# Nanobody edits at the surface of a PaaI family thioesterase

The target is a PaaI family thioesterase from Negativicutes.

Target sequence: MEDWPAFIKDHFSTLPFFQFMEATVVHTARGQATIKLPMKPEYSNTYGIVHGGVVTALVDMAAGVALRTLKVRIVTVEVSTNYFEPVALDEELTAEARLVQEGRKILHADVQVFTREGKLVARGKTIYYIRGEDSAEYYGGPVK

Starting nanobody, numbered sequentially rather than by an antibody scheme: EVQLVESGGGLVQAGGSLRLSCVASGITIKNNALAWYRQPPGNERDWVATISLQVTGYADSVKGRFTVSRDNAKNTLYLQMNSLEPEDTATYYCWDDWENIWGQGTLVTVSS

In silico complex, binder last:
Amino acid sequence: MEDWPAFIKDHFSTLPFFQFMEATVVHTARGQATIKLPMKPEYSNTYGIVHGGVVTALVDMAAGVALRTLKVRIVTVEVSTNYFEPVALDEELTAEARLVQEGRKILHADVQVFTREGKLVARGKTIYYIRGEDSAEYYGGPVK
Amino acid sequence: EVQLVESGGGLVQAGGSLRLSCVASGITIKNNALAWYRQPPGNERDWVATISLQVTGYADSVKGRFTVSRDNAKNTLYLQMNSLEPEDTATYYCWDDWENIWGQGTLVTVSS
């Protein structure tokens, strides 16, 4: 695949979890991804704001897409999220993820989360373990 | 060492314009989330504007009057402030989320 980040961008938009959450991958490049996620009423906590677990899921989703642009298969080791602001149920979040450190087996990615207006409301630090090289066949593509 | 240094503040009449600069050293600001905040006298720091890889955003109070931009070759963040109002009087700070660092601030005073 001559443009692997573009392949990743297009393919992740069709995954069932991304479709269920209505997540859209709007940008990819090597070690980078941007994802938009609209909030839903089902995401409410007891106080009527978005549950922190939803923001952490977005952090993991964005980092995962960003790191898969390196053409590697990965598993999550750690996701850490710092929350700065509550998130309203009618919000759309944008997450920007970038590769921070590319080790032999371990990848680090950081994620920043913004409101529709562009205000930073959370950040995440993530660690992933590399399981091997990736290819289009894991995504239903031609066998090579 | 990592530093952010703001400049361009000063006294200006209402309706006037200023351009603030924030020069980064010790880091590369390309692809970072960068923001301007301001602290009016006696008040808390308020978000003003953000620029990142895919995000550009403004607080409602400055939308249409302020423009955030950056010059990656000069490693500099800018805030163009037009149609200034007395309520814009504040110390303006730039901030890099990636490194979690703030500049020293630059004072903007808008007189009636």

All structures and binding changes are computed predictions, not laboratory measurements.

## The loops facing target Glu96 and Gln112

The first mutant is p.Ser52Gly + p.Asn100Asp. In CDR2, Ser52 hydrogen-bonds to target Glu96 and rests on target Phe114, while Asn100 in CDR3 grazes target Arg123. The pair is predicted to strengthen binding and becomes the template, the design on which further edits are made. Neither new residue makes firm contact, but binder Leu53 now lies against target Glu96 and Arg98, so glycine may let the loop settle differently.

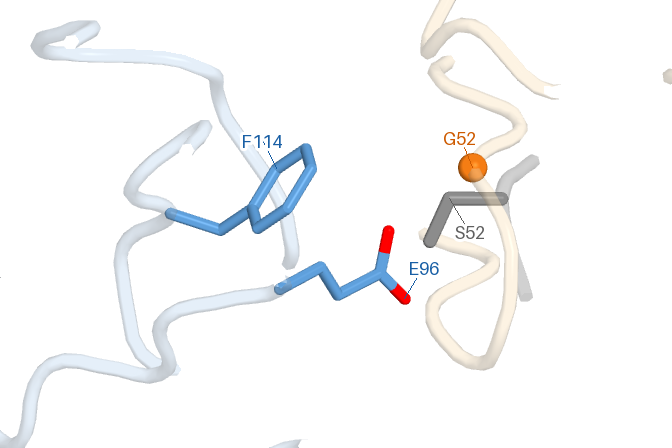
The p.Ser52Gly edit beside target Glu96 and Phe114, with the old side chain gray, the new orange and target residues blue. In every panel, a dashed line is a polar contact in that particular model; only those that persist from model to model count as bonds in the text.

In p.Leu53Ile + p.Asp97Thr, the outgoing leucine also makes a backbone hydrogen bond to target Glu96. The aspartate touches target Phe84 and Leu120 and bonds to Gln112 and Arg123. This mutant is more likely to bind, by the model, and both edits are kept. The hydrogen bonds survive, and neutral threonine may suit the hydrophobic neighbors better than a carboxylate.

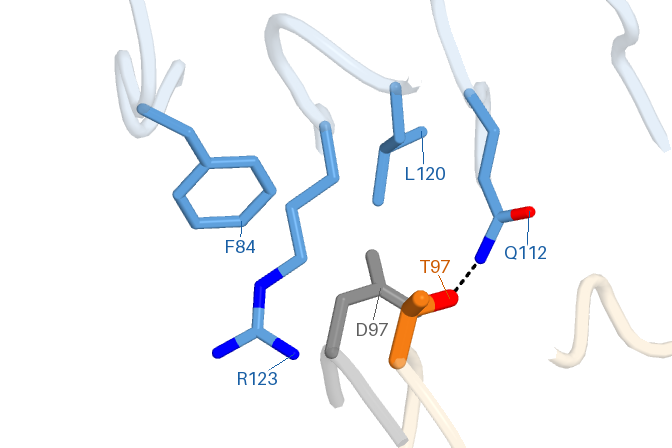
The p.Asp97Thr edit with target Phe84, Gln112, Leu120 and Arg123.

Next comes p.Ala33Val + p.Trp98Glu. Ala33 in CDR1 sits against target Gln112 and Phe114, and Trp98 covers target Arg98, Asp110, Val111 and Gln112. The edits are predicted to weaken binding greatly, and no reliable pose emerges. Valine may crowd the alanine's site, or glutamate may be repelled by target Asp110.

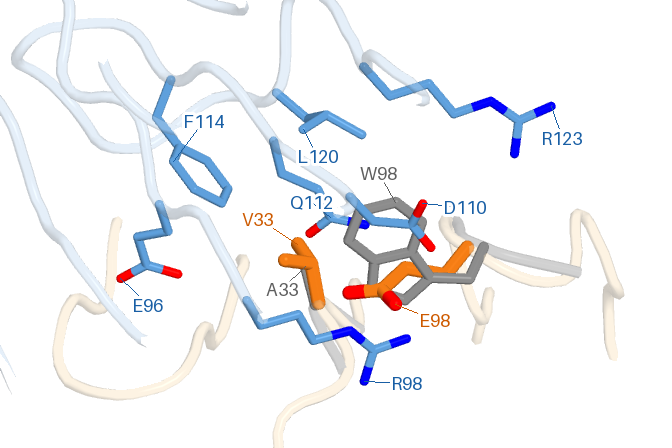
The p.Trp98Glu and p.Ala33Val edits laid onto the template's pose, near target Arg98, Asp110, Gln112 and Phe114.

## CDR2 and the surrounding strands

The edits p.Ile53Thr + p.Gln54Asp replace two residues whose backbones bond to target Glu96, with Gln54 also resting on target His27 and Thr34. The mutant is less likely to bind, by the model. Asp54 hydrogen-bonds to target Thr34 but brings a like charge near Glu96. Binder Thr53 and Val55 both lose their backbone bonds to that glutamate, which probably contributes.

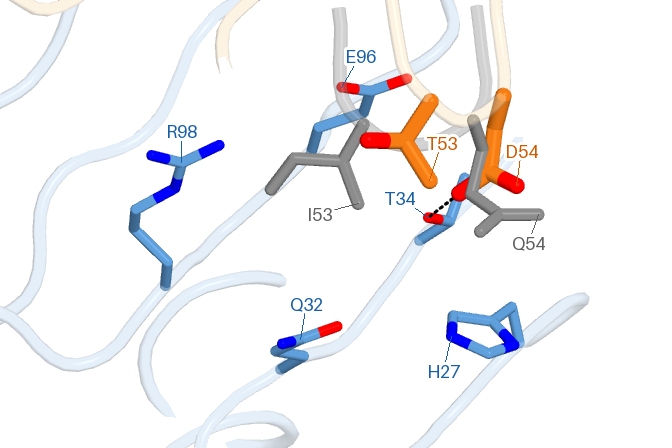
The p.Gln54Asp and p.Ile53Thr edits with target His27, Thr34 and Glu96.

With p.Gln54Tyr + p.Gly57Ile, the same glutamine changes along with a glycine that skims target Glu117 and Gly118. Predicted binding weakens sharply, and the model cannot place the nanobody with confidence. Either larger side chain could disrupt the fit of CDR2.

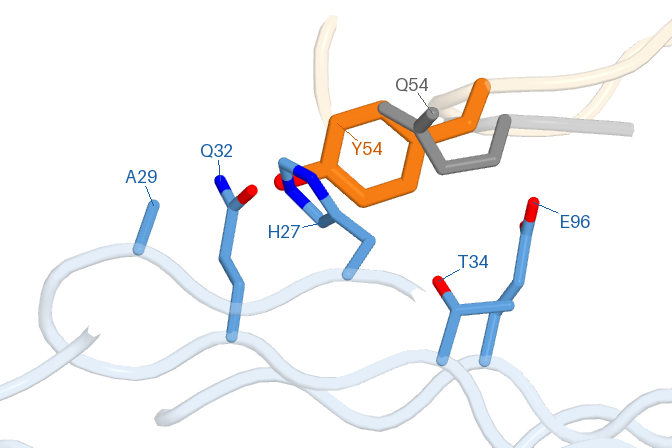
The p.Gln54Tyr edit laid onto the template's pose, near target His27, Thr34 and Glu96.

The mutant p.Ala33Val + p.Gln54Arg alters the alanine on target Phe114 and the glutamine on target His27 and Thr34. It is far less likely to bind, by the model, and its pose is uncertain. Valine at 33 has now accompanied two large losses, suggesting limited room, though never as the sole edit.

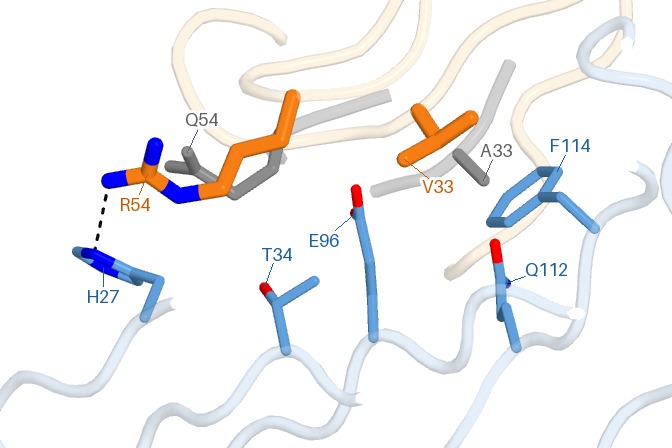
The p.Gln54Arg and p.Ala33Val edits with target His27, Thr34, Gln112 and Phe114.

In p.Ile53Arg + p.Trp98Asp, the isoleucine leaves target Glu96 and the tryptophan leaves the patch around target Asp110. The combination is predicted to weaken binding severely, with no dependable pose. Each new charge could meet a like one: arginine near target Arg98, aspartate near target Asp110.

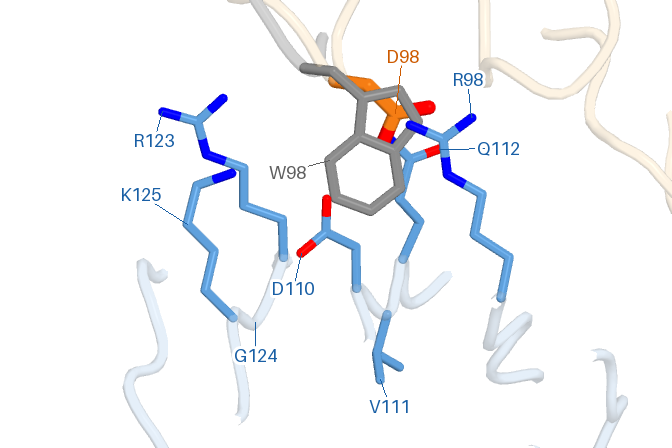
The p.Trp98Asp edit laid onto the template's pose, near target Arg98, Asp110 and Gln112.

The pair p.Gln54Asn + p.Gly57Met shortens the amide on target His27 and Thr34 and enlarges the glycine near target Gly118. Binding becomes much less likely, by the model, which finds no convincing arrangement. Asparagine may not reach far enough, or binder position 57 may lack room for a large side chain.

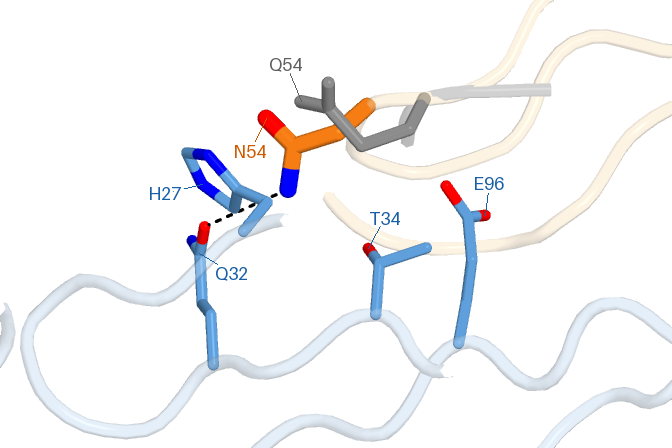
The p.Gln54Asn edit with target His27, Gln32, Thr34 and Glu96.

Both backbone partners of target Glu96 at binder positions 53 and 54 change again in p.Ile53Tyr + p.Gln54Leu. The edits are predicted to weaken binding greatly. Tyr53 now meets target His27 and Leu54 meets target Thr34, but neither bonds to Glu96. The new packing apparently cannot replace those hydrogen bonds.

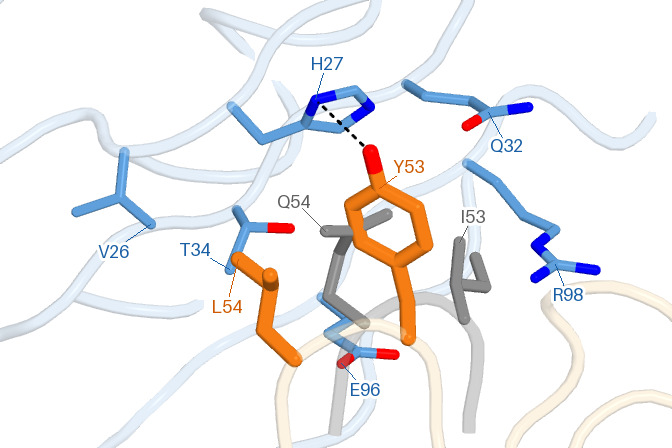
The p.Gln54Leu and p.Ile53Tyr edits with target His27, Thr34 and Glu96.

Further along, p.Val55Tyr + p.Thr56Val replaces a valine nestled among target Thr94, Glu96 and Phe114 and a threonine that brushes target Glu117. This mutant is far less likely to bind, by the model, and has no trustworthy pose. A tyrosine ring is plausibly too large for the valine's site.

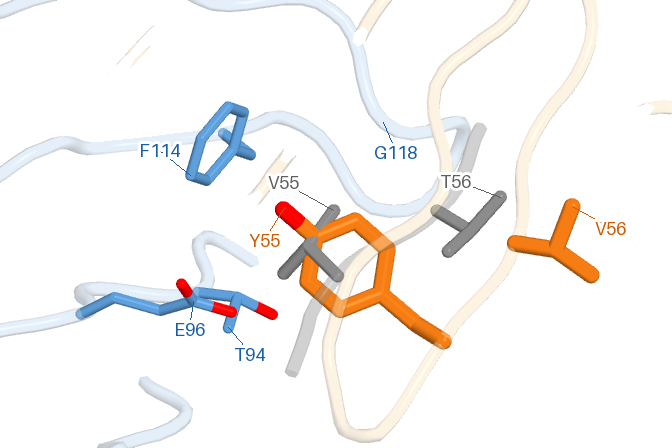
The p.Val55Tyr and p.Thr56Val edits with target Thr94, Glu96, Phe114 and Gly118.

## CDR3 and the flanks of CDR2

The mutant p.Thr56Ile + p.Trp98Gly changes that same threonine and removes the tryptophan lying across target Arg98, Asp110, Val111 and Gln112. It is predicted to strengthen binding and becomes the template. Ile56 has no lasting contact and Gly98 only faint ones, but binder Asp100 gains a salt bridge to target Arg123. Despite its broad contact, the ring may have hindered the seating of CDR3.

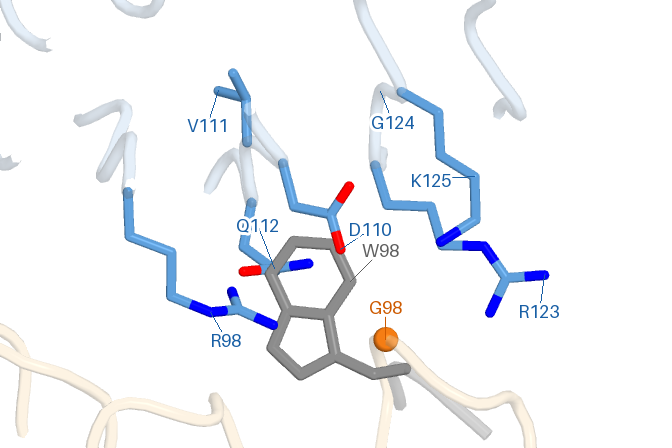
The p.Trp98Gly edit with target Arg98, Asp110, Gln112 and Arg123.

In p.Val55Gln + p.Tyr58Phe, the valine sits on target Thr94, Glu96 and Phe114, while the tyrosine only grazes target Glu117. A large weakening of binding is predicted. Both new residues keep those contacts, although binder Gln54 loses target Thr34. The contacts explain little, but a longer, polar side chain may suit the site beside target Phe114 poorly.

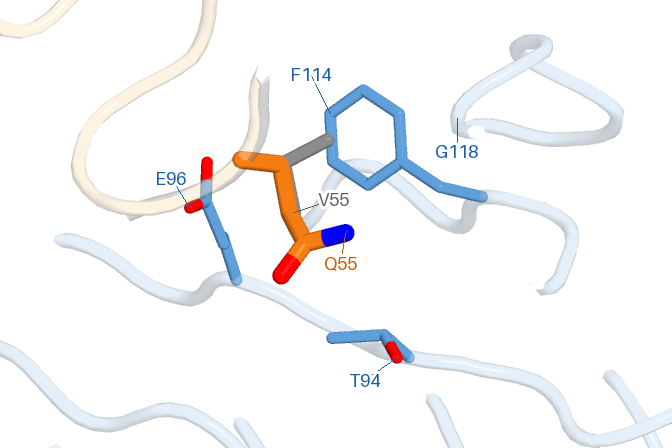
The p.Val55Gln edit with target Thr94, Glu96, Phe114 and Gly118.

The edits p.Thr97Phe + p.Gly98Glu enlarge a threonine touching target Leu120 and Arg123 and a glycine loosely facing target Gln112. Binding is much less likely, by the model. Phe97 spreads onto target Phe84, and Glu98 forms a salt bridge with target Arg98 but also approaches Asp110. Crowding or repulsion may outweigh the added contacts, and every mutant with an acid at binder position 98 has fared badly.

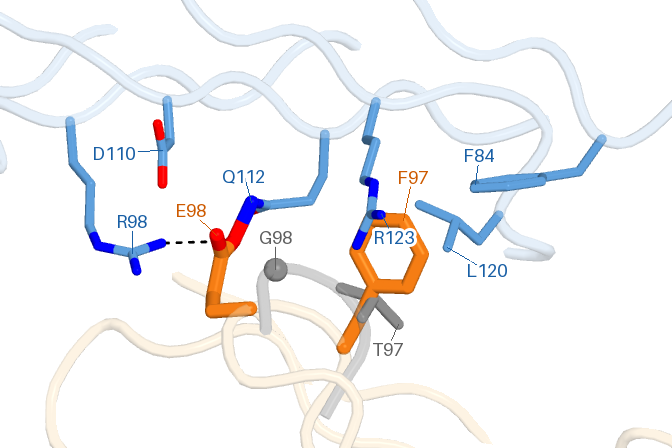
The p.Gly98Glu and p.Thr97Phe edits with target Phe84, Arg98, Asp110 and Leu120.

Next, p.Tyr58Thr + p.Asp100Glu alters the tyrosine near target Glu117 and the aspartate paired with target Arg123. The pair is predicted to weaken binding markedly. Glu100 preserves the salt bridge and Thr58 remains peripheral, so the contacts do not account for the loss.

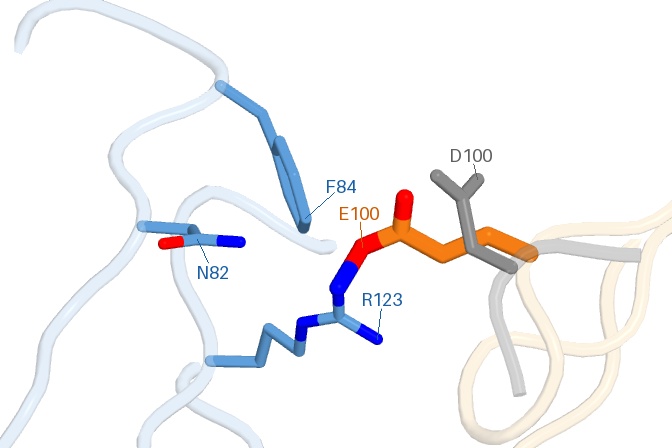
The p.Asp100Glu edit with target Asn82, Phe84 and Arg123.

With p.Thr97Gly + p.Gly98Ser, the threonine on target Leu120 and Arg123 is removed, and the glycine near target Gln112 gains a hydroxyl. The mutant is more likely to bind, by the model, and is carried forward. Ser98 hydrogen-bonds to target Gln112 and takes over the backbone bond to Arg123. Binder Asn31 and Ala33 gain backbone bonds to target Gln112, although Asp100 loses its salt bridge. A slimmer CDR3 may let CDR1 sit closer.

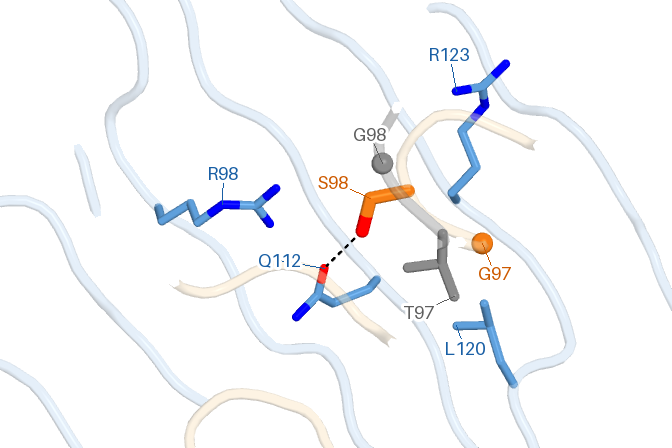
The p.Gly98Ser and p.Thr97Gly edits with target Arg98, Gln112, Leu120 and Arg123.

In p.Thr50Ser + p.Asp100Gly, the threonine rests on target Phe114 and bonds to the backbone of target Gly118, while the aspartate now only skims target Phe84 and Arg123. Predicted binding is essentially unchanged, and the template stays. Ser50 keeps the hydrogen bond without the packing, suggesting that the threonine's methyl group matters little.

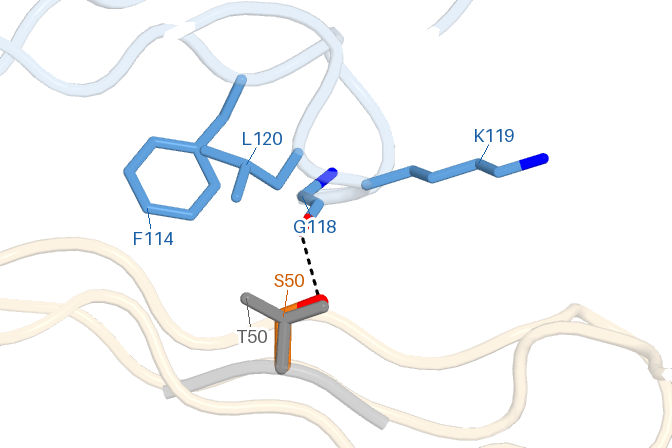
The p.Thr50Ser edit with target Phe114, Gly118, Lys119 and Leu120.

## CDR1 and target Arg98

The mutant p.Asn32Glu + p.Ile53Trp replaces an asparagine hydrogen-bonded to target Arg98 and an isoleucine lying on target Gln32, Glu96 and Arg98. It is predicted to weaken binding. Trp53 reaches as far as target Asp110 and Gln112, but Glu32 forms no salt bridge, and binder Asn31 and Ala33 lose their bonds to target Gln112. The indole may be displacing CDR1.

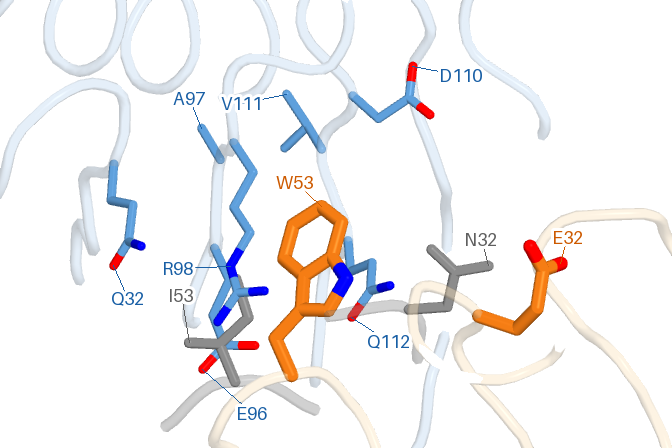
The p.Ile53Trp and p.Asn32Glu edits with target Glu96, Arg98, Asp110 and Gln112.

Both asparagines contacting target Arg98 change in p.Asn31His + p.Asn32Asp, and Asn31 also has a backbone bond to target Gln112. This mutant is less likely to bind, by the model. Asp32 makes a salt bridge to target Arg98, but the backbone bond of His31 moves from Gln112 to that arginine. Binder Ile53 and Val55 also lose some packing, so the ion pair may come at the expense of overall fit.

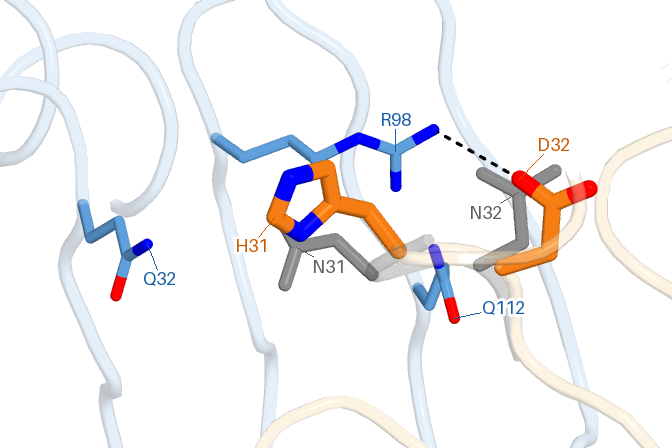
The p.Asn31His and p.Asn32Asp edits with target Gln32, Arg98 and Gln112.

## The interface as a whole

The best design carries p.Ser52Gly + p.Leu53Ile + p.Thr56Ile + p.Asp97Gly + p.Trp98Ser + p.Asn100Asp. It is far more likely to bind than the starting nanobody, by the model, and its predicted interface is confident.

Final sequence: EVQLVESGGGLVQAGGSLRLSCVASGITIKNNALAWYRQPPGNERDWVATIGIQVIGYADSVKGRFTVSRDNAKNTLYLQMNSLEPEDTATYYCWDGSEDIWGQGTLVTVSS

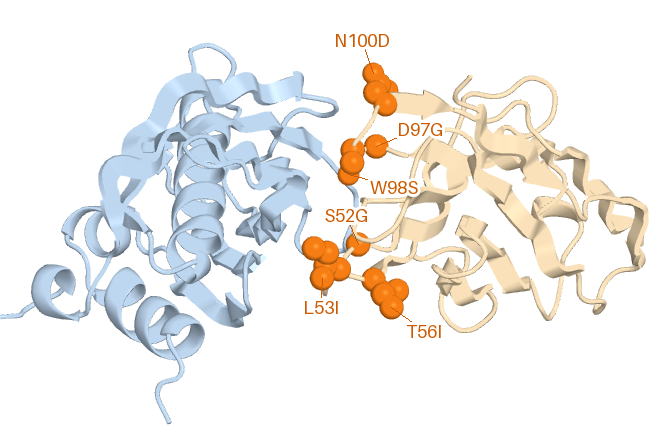
The final complex, with the target pale blue, the binder pale orange and side chains that differ from the start as orange spheres.

The predictions favor a binder that meets the target's strands closely with backbone hydrogen bonds: positions 53 to 55 to target Glu96, 31 and 33 to target Gln112, and 98 to target Arg123. The preferred side chains are mostly modest in size. They are asparagine at 31 and 32 beside target Arg98, alanine at 33 and valine at 55 on target Phe114, isoleucine at 53 and glutamine at 54. Position 50 accepts threonine or serine, each offering a hydroxyl to target Gly118. Glycine at 52, 57 and 97 and serine at 98 complete the fit.

At the edges, binder Trp47 lies on target Glu117 to Lys119, Trp95 on target Phe84 and Leu120, and Glu99 pairs with target Lys125, though none of these was varied.

Because every edit came in a pair, individual effects remain inferences. The predictions disfavor added bulk at binder positions 33, 53, 55, 57 and 97, replacement of Gln54, and acids at 54 or 98, which face target Glu96 and Asp110. They also disfavor trading backbone hydrogen bonds for extra packing or a salt bridge to target Arg98.